User: The target here is a polymerase beta nucleotidyltransferase domain-containing protein from Actinomycetes, and the sequence may be only one domain of it. The binder is a 92-residue minibinder.
Target sequence: MYRPLSELMSVSFGPVPVLTDALAGLEGVERAYIYGSWAARYNGEPGLPPADVDVLVVGAPDADAIFDLAEEASRRLRREVNVHRVSAAAWEARTDDPFLTSVRGRPLVRLNLDLEAQ
Starting binder sequence: SEEEKRRRREREEKIREAKKKLKAILAATGMEEFFDPSELVKLVKEVFEELGLSEEDIRLFKRLFYRYTGEVNSAEDLVEIVLDDMIKAANQ

In silico complex, binder last:
């Protein structure tokens, strides 16, 4: 009984709080979302347990800082954390980008960065 | 040193082979029309591991990948640019 569950981190160490804390300390981040299968499961869509956590960061943060954040978050969550950075202009515009169109068309979990910025 | 040059050349050959494999896979699957960044990273990791490239090479790919996402919207072009830069980074 203790073996299967002892490595399971509590809700306090799940993707939302870990990523919110990490991103709130990063300059240039305007908004952030979890998307993909993790967000779909979080919003109640059935499916396989997500293997990774997909994060969309809107703004102009430093690319190396985003890489470091993704590596640290992956270690803490024991899951691959994939981060895609997009400019605010690209995210707000109706674009020809099929990837961003797909992201908008599916469940998103917005990370509340405003509390950390205060 | 001669040993360092040999290791560097072997690494470059593996990266060039990885590029060929990745481009072939992207063409065969038709993934050029839908670029999903996380799926591309997974594919690159699998190919690098198959060819014996290191975890440090995978991390370098990811670091360079983050620098080019948003500027390059083709999976094939991104693979080309990032892997070429990996070779250049080793030759500073």
């Amino acid at each position: 009984m203790y073996r299967p569950l002892s490595e399971l981190m509590s809700v306090s160490f799940g993707p939302v709080p870990v990523l919110t804390d990490a991103l709130a300390g990063l300059e240039g981040v305007e908004r952030a979302y979890i998307y993909g299968s993790w967000a779909a499961r979080y919003n109640g869509e059935p499916g396989l347990p997500p293997a990774d956590v997909d994060v969309l960061v809107v703004g102009a943060p430093d690319a190396d800082a985003i890489f470091d954040l993704a590596e640290e978050a992956s270690r803490r969550l024991r899951r691959e954390v994939n981060v895609h950075r997009v400019s605010a202009a690209a995210w707000e515009a109706r674009t020809d980008d099929p990837f961003l169109t797909s992201v908008r068309g599916r469940p998103l979990v917005r990370l509340n960065l405003d509390l950390e910025a205060q | 040193s001669e040993e360092e040059k040999r290791r560097r050349r072997e690494r470059e050959e593996k990266i060039r082979e990885a590029k060929k494999k990745l481009k072939a896979i992207l063409a065969a699957t038709g993934m050029e029309e839908f670029f999903d960044p996380s799926e591309l990273v997974k594919l690159v990791k699998e190919v690098f591991e198959e060819l014996g490239l290191s975890e440090e090479d995978i991390r370098l790919f990811k670091r360079l990948f983050y620098r080019y996402t948003g500027e390059v919207n083709s999976a094939e072009d991104l693979v080309e640019i990032v892997l070429d830069d990996m070779i250049k980074a080793a030759n500073q």
What kind of surface does this binder sit on?

Advisor: A mixed one. The target's helix from A63 to E71 shows acidic D64, D68 and E71 beside greasy I66 and F67. Next to it lie D52, D54, E80 and a strand with N82, V83, H84 and R85. P98 and F99 form a separate greasy patch. The binder's helix 3 (R59, K62, R63, Y66, R67) covers the acidic helix, while F34, P37, S38 and K42, from a loop and helix 2, cover the rest. Everything said here about structure and binding is computer prediction, not measurement.

User: Take K62->Y + R63->G + Y66->R, all in helix 3. What were those residues doing?

Advisor: K62 packs on the target's F67 and forms a salt bridge with E80. R63 pairs with D64 and D68 and also lies on F67. Y66 packs on I66, F67 and V83, and its backbone hydrogen-bonds to R85. The variant is much less likely to bind, by the model, and no trustworthy pose emerges, so its new contacts can't be read. A likely reason is that two positive charges facing acidic residues are gone, though the three swaps can't be separated.

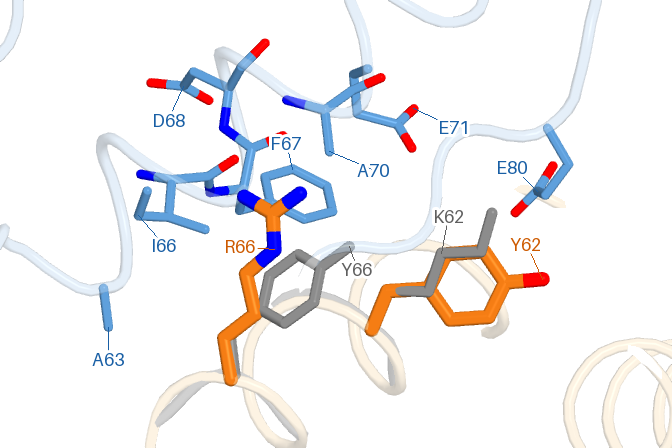
Y66->R and K62->Y laid onto the earlier design's pose, with old side chains gray, new ones orange, and target residues including F67, E71 and E80 blue. Here and below, any dashes link polar atoms that lie close in one sampled model; the text follows the consensus of the predictions, so the two can differ.

User: And K62->W alone, on the same running best?

Advisor: K62 is the residue that touches F67 and pairs with E80. Predicted binding is greatly reduced, without a reliable pose. W is aromatic and could suit F67, but it has no charge to offer E80, which may be the problem.

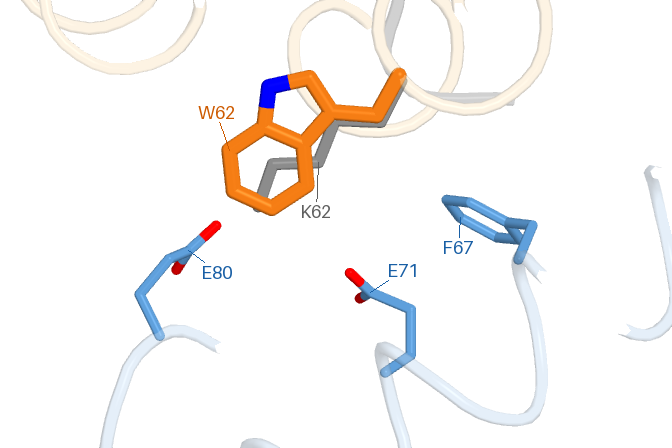
K62->W laid onto the earlier design's pose, near the target's F67, E71 and E80.

User: Now the loop before helix 2: F34->Y. F34 touches P98, F99 and S102, doesn't it?

Advisor: Yes, all three on the target. Predicted binding is essentially unchanged, so the running best stays as it was. Y34 keeps only P98, which suggests that the model gives the other F34 contacts little weight.

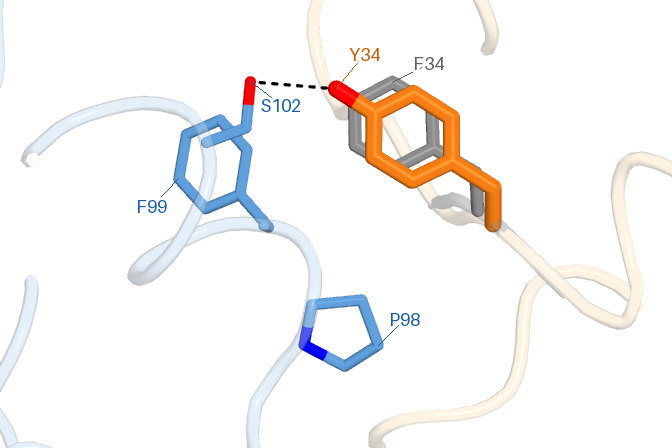
F34->Y beside the target's P98, F99 and S102.

User: What about its neighbor, E33->D?

Advisor: E33 only grazes P98. The swap makes no real difference by the model, and F34's neighbor stays E33 in the running best. D33 has no steady contact with the target; it keeps the negative charge on a shorter side chain, at a spot that had little to lose.

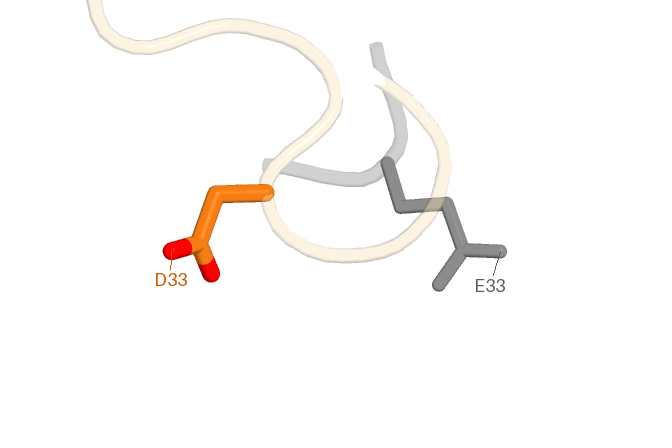
E33->D in the binder's loop, with no target residue close enough to be drawn.

User: Back to F34, this time F34->M.

Advisor: The old ring lies against P98, F99 and S102. The variant comes out level with the running best, which is kept. M34 makes no steady contact at all, so the prediction seems not to depend on an aromatic ring here.

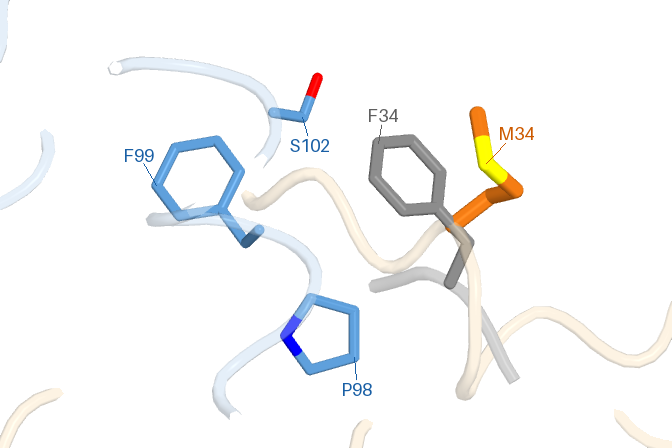
F34->M beside the target's P98, F99 and S102.

User: Consider E33->K + D36->K + R67->F, two loop swaps and one in helix 3.

Advisor: E33 and D36 have only marginal contacts, with P98 and F99 respectively. R67 forms a salt bridge with the target's D64. The combination is computed to be strongly unfavorable, and the model finds no pose it trusts. F67 on the binder can't pair with D64, which may contribute, but the two added lysines could matter too.

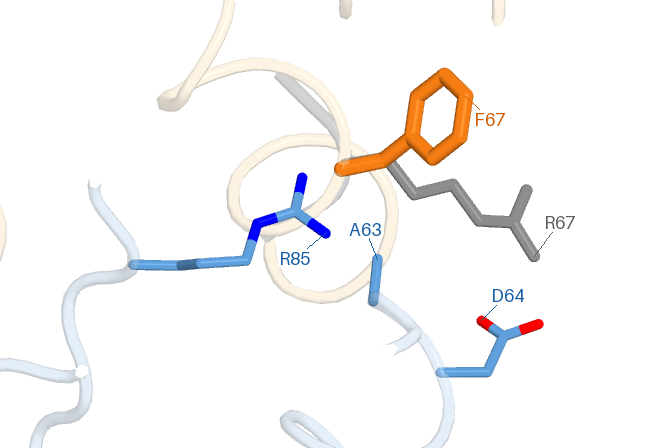
R67->F near the target's A63, D64 and R85.

User: What if R63->M is made by itself?

Advisor: R63 pairs with D64 and D68 and rests on the target's F67. The variant is less likely to bind, by the model, and its pose is too uncertain to read. M is nonpolar and could still meet F67, but it leaves two acidic residues without their partner.

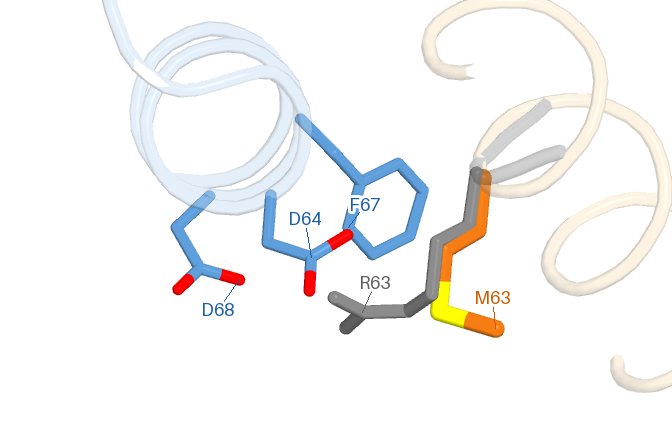
R63->M near the target's D64, F67 and D68.

User: Then K42->N + R59->Q + N73->H, spread over helix 2, helix 3 and a loop?

Advisor: K42 forms a salt bridge with D52, R59 packs on E71, and N73 just brushes D97. Predicted binding is reduced, again with no dependable pose. Two positive charges near acidic residues are lost, a plausible cause, but the trial can't say which swap does the harm.

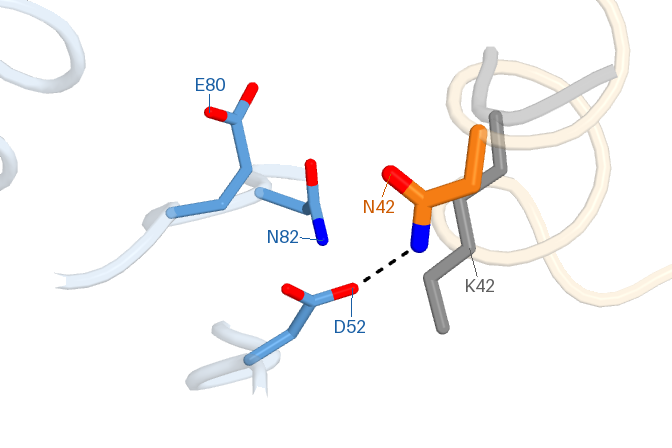
K42->N near the target's D52, E80 and N82.

User: How about K42->Q + R63->Y + Y66->R?

Advisor: The old residues are K42 on D52, R63 on D64, D68 and F67, and Y66 on I66, F67 and V83, with its backbone bonded to R85. Together the swaps are much less likely to bind, by the model, and the new contacts stay unresolved. K42 and R63 both lose their charge, while R66 brings one close to the target's own R85; any of these could hurt.

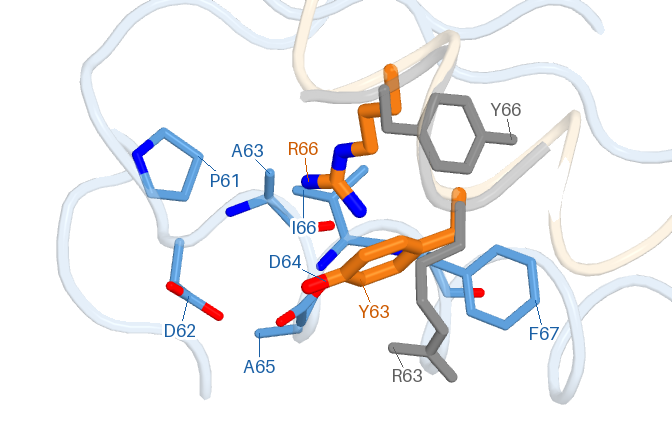
Y66->R and R63->Y laid onto the earlier design's pose, near target residues including D64, I66 and F67.

User: And S38->H + R63->W + Y66->M?

Advisor: S38, in helix 2, hydrogen-bonds to D54 and packs on N82. R63 and Y66 hold the acidic helix and the strand beside it, as before. The trio is computed to be highly unfavorable, and no firm pose comes back. W63 is large and uncharged, so it can't replace R63's salt bridges, but the blame is shared among three swaps.

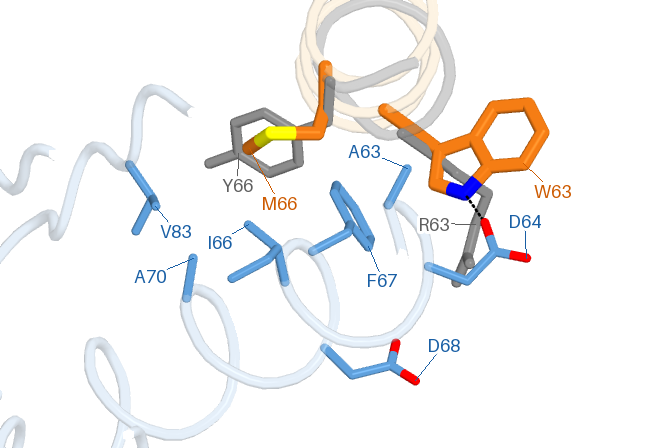
Y66->M and R63->W near target residues including D64, F67, D68 and V83.

User: R63->L, on its own?

Advisor: That removes the salt bridges to D64 and D68 and changes what faces F67. Predicted binding drops sharply, with no confident placement. Like M, L is nonpolar and uncharged, which fits the idea that this spot needs a positive charge.

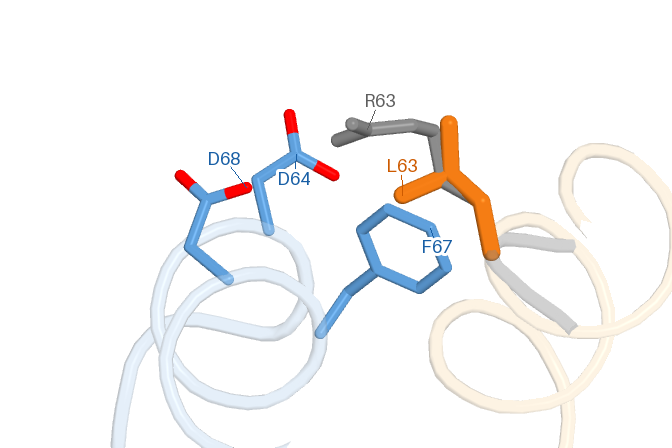
R63->L near the target's D64, F67 and D68.

User: Next, P37->R + K62->L + Y66->L.

Advisor: P37, at the start of helix 2, packs on H84 and F99. K62 serves F67 and E80; Y66 covers I66, F67 and V83. The variant is less likely to bind, by the model, and its interface can't be trusted. L62 can't pair with E80, one probable cost among three changes.

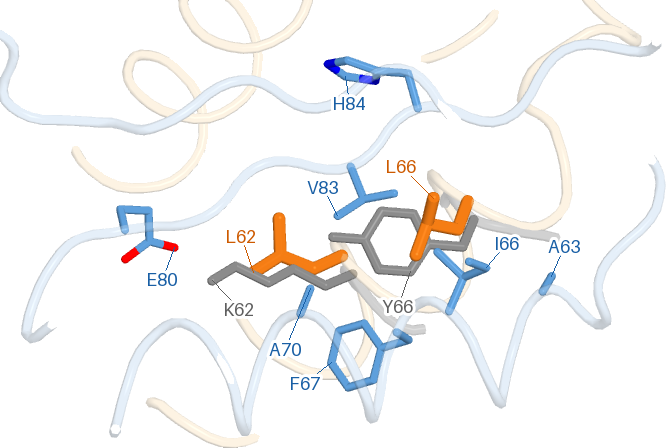
Y66->L and K62->L near target residues including F67, E80, V83 and H84.

User: P37->S would test that proline alone.

Advisor: It does: only the packing on H84 and F99 is at stake. Predicted binding is reduced, and the pose is unclear. S is smaller and more polar than P, so it probably offers F99 less greasy surface.

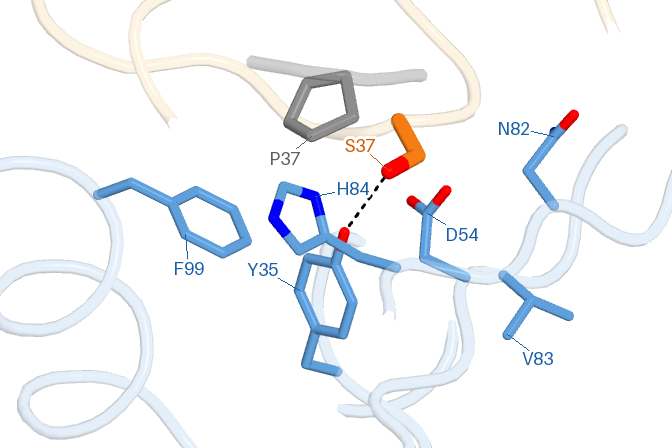
P37->S near target residues including N82, H84 and F99.

User: What happens with Y66->Q alone?

Advisor: Y66 packs on I66, F67 and V83, and its backbone hydrogen-bonds to R85. Predicted binding is improved, so Q66 is carried forward. Q66 packs on A63 and F67, keeps the backbone bond to R85, and adds a side-chain hydrogen bond to the backbone of V83. A neutral, polar side chain that can hydrogen-bond seems to suit this strand edge better than a large ring.

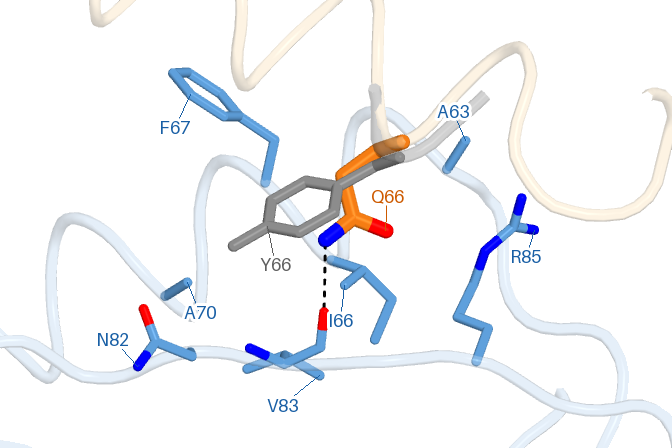
Y66->Q near target residues including A63, F67, V83 and R85.

User: With Q66 in place, try P37->A.

Advisor: P37 still covers H84 and F99. The swap is computed to be very unfavorable, and no solid pose results. A is nonpolar but smaller than P, so lost packing surface is a reasonable guess.

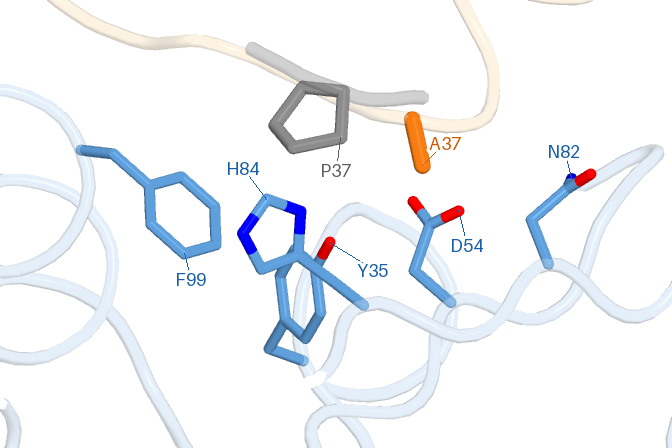
P37->A near target residues including D54, H84 and F99.

User: F34->V + R63->E + T69->I, on that same running best?

Advisor: F34 touches P98, F99 and S102; R63 now packs on F67, with no salt bridge listed; T69 grazes R85. The variant is far less likely to bind, by the model, and gives no usable pose. E63 would put a negative charge near D64 and D68, the likeliest trouble, though the trial doesn't isolate it.

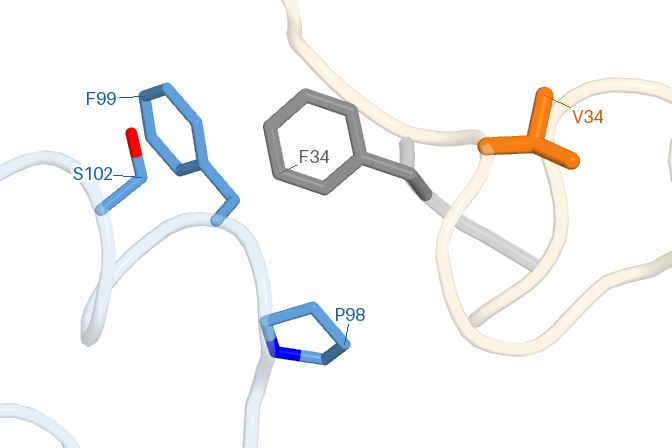
F34->V laid onto the earlier design's pose, near the target's P98, F99 and S102.

User: F34->N + D36->N + S38->P changes the loop and the start of helix 2.

Advisor: Here F34 lies on P98, F99 and S102, D36 on F99, and S38 on N82. Predicted binding is improved, and all three swaps join the running best. N34 merely grazes P98, N36 stays on F99, and P38 now packs on F99 too, while Q66 loses its contact with F67. Nonpolar P38 meeting an aromatic ring may help, but the gain belongs to the set.

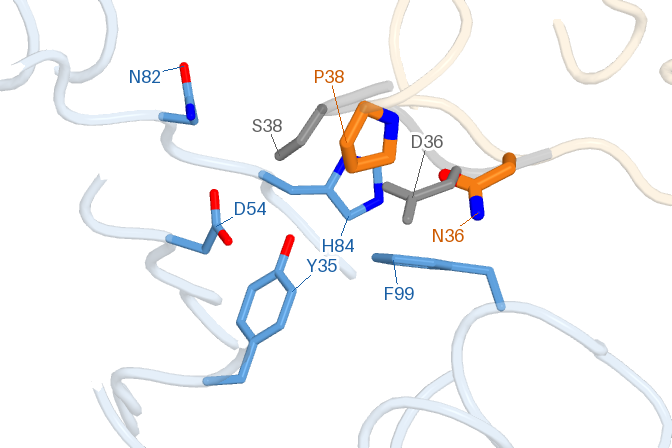
S38->P and D36->N near target residues including N82, H84 and F99.

User: And V41->G, in helix 2?

Advisor: V41 has no steady contact with the target. Even so, the swap is computed to be favorable, and G41 is kept. G41 touches nothing either; the changes are nearby and across the interface, where P38 gains H84, K42 gains a salt bridge with D54, and Q66 gains I66. A small shift of the binder could link them, but the contacts don't show why G41 would cause it.

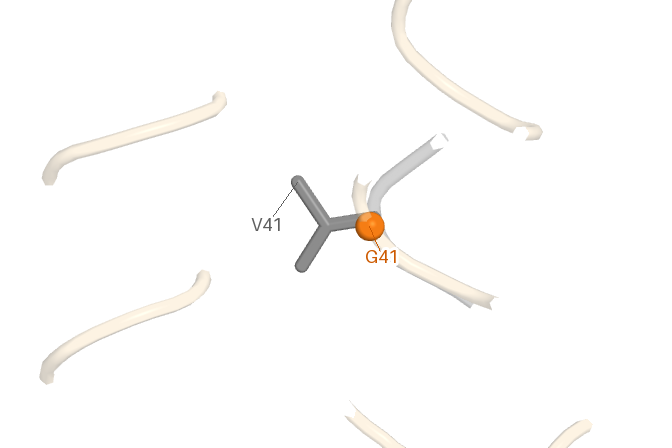
V41->G in helix 2, with no target residue close enough to be drawn.

User: So which design is best overall, and how does it compare with the start?

Advisor: The one with Y66->Q + F34->N + D36->N + S38->P + V41->G. It is much more likely to bind than the starting design, by the model, with a confident predicted interface.
Final binder sequence: SEEEKRRRREREEKIREAKKKLKAILAATGMEENFNPPELGKLVKEVFEELGLSEEDIRLFKRLFQRYTGEVNSAEDLVEIVLDDMIKAANQ

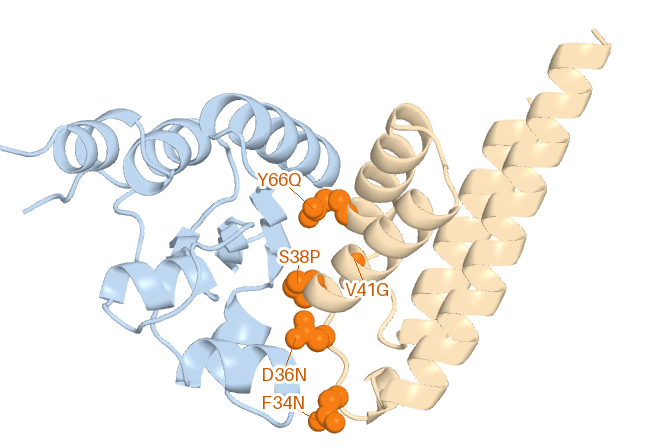
The whole final complex, target pale blue and binder pale orange, with the side chains that differ from the start as orange spheres.

User: What does this target want from a binder, then?

Advisor: The predictions favor positive charge over its acidic residues. K62, packing on F67 and pairing with E80, should stay: W alone fails there, and Y and L fail in combinations. R63 should stay long and basic, since M and L each fail alone and G, Y, W and E fail in company. K42 reaches D52 and D54, R67 pairs with D64, and R59 packs on E71; keeping them basic is sensible, though their swaps were only tried in groups.

At 66, the predictions favor Q, neutral and able to hydrogen-bond to the V83 backbone. R, M and L appear only in losing combinations, so the case against them is weaker.

Against H84 and F99, keep P37: S and A each reduce predicted binding. P38 adds packing there, and N36 touches F99, but their benefit was seen only together with N34. Position 34 looks tolerant, as Y and M change nothing. G41 helps by the model for reasons the contacts leave open.

Above all, avoid trading the basic residues of helix 3 for greasy, aromatic or acidic ones, and avoid shrinking P37.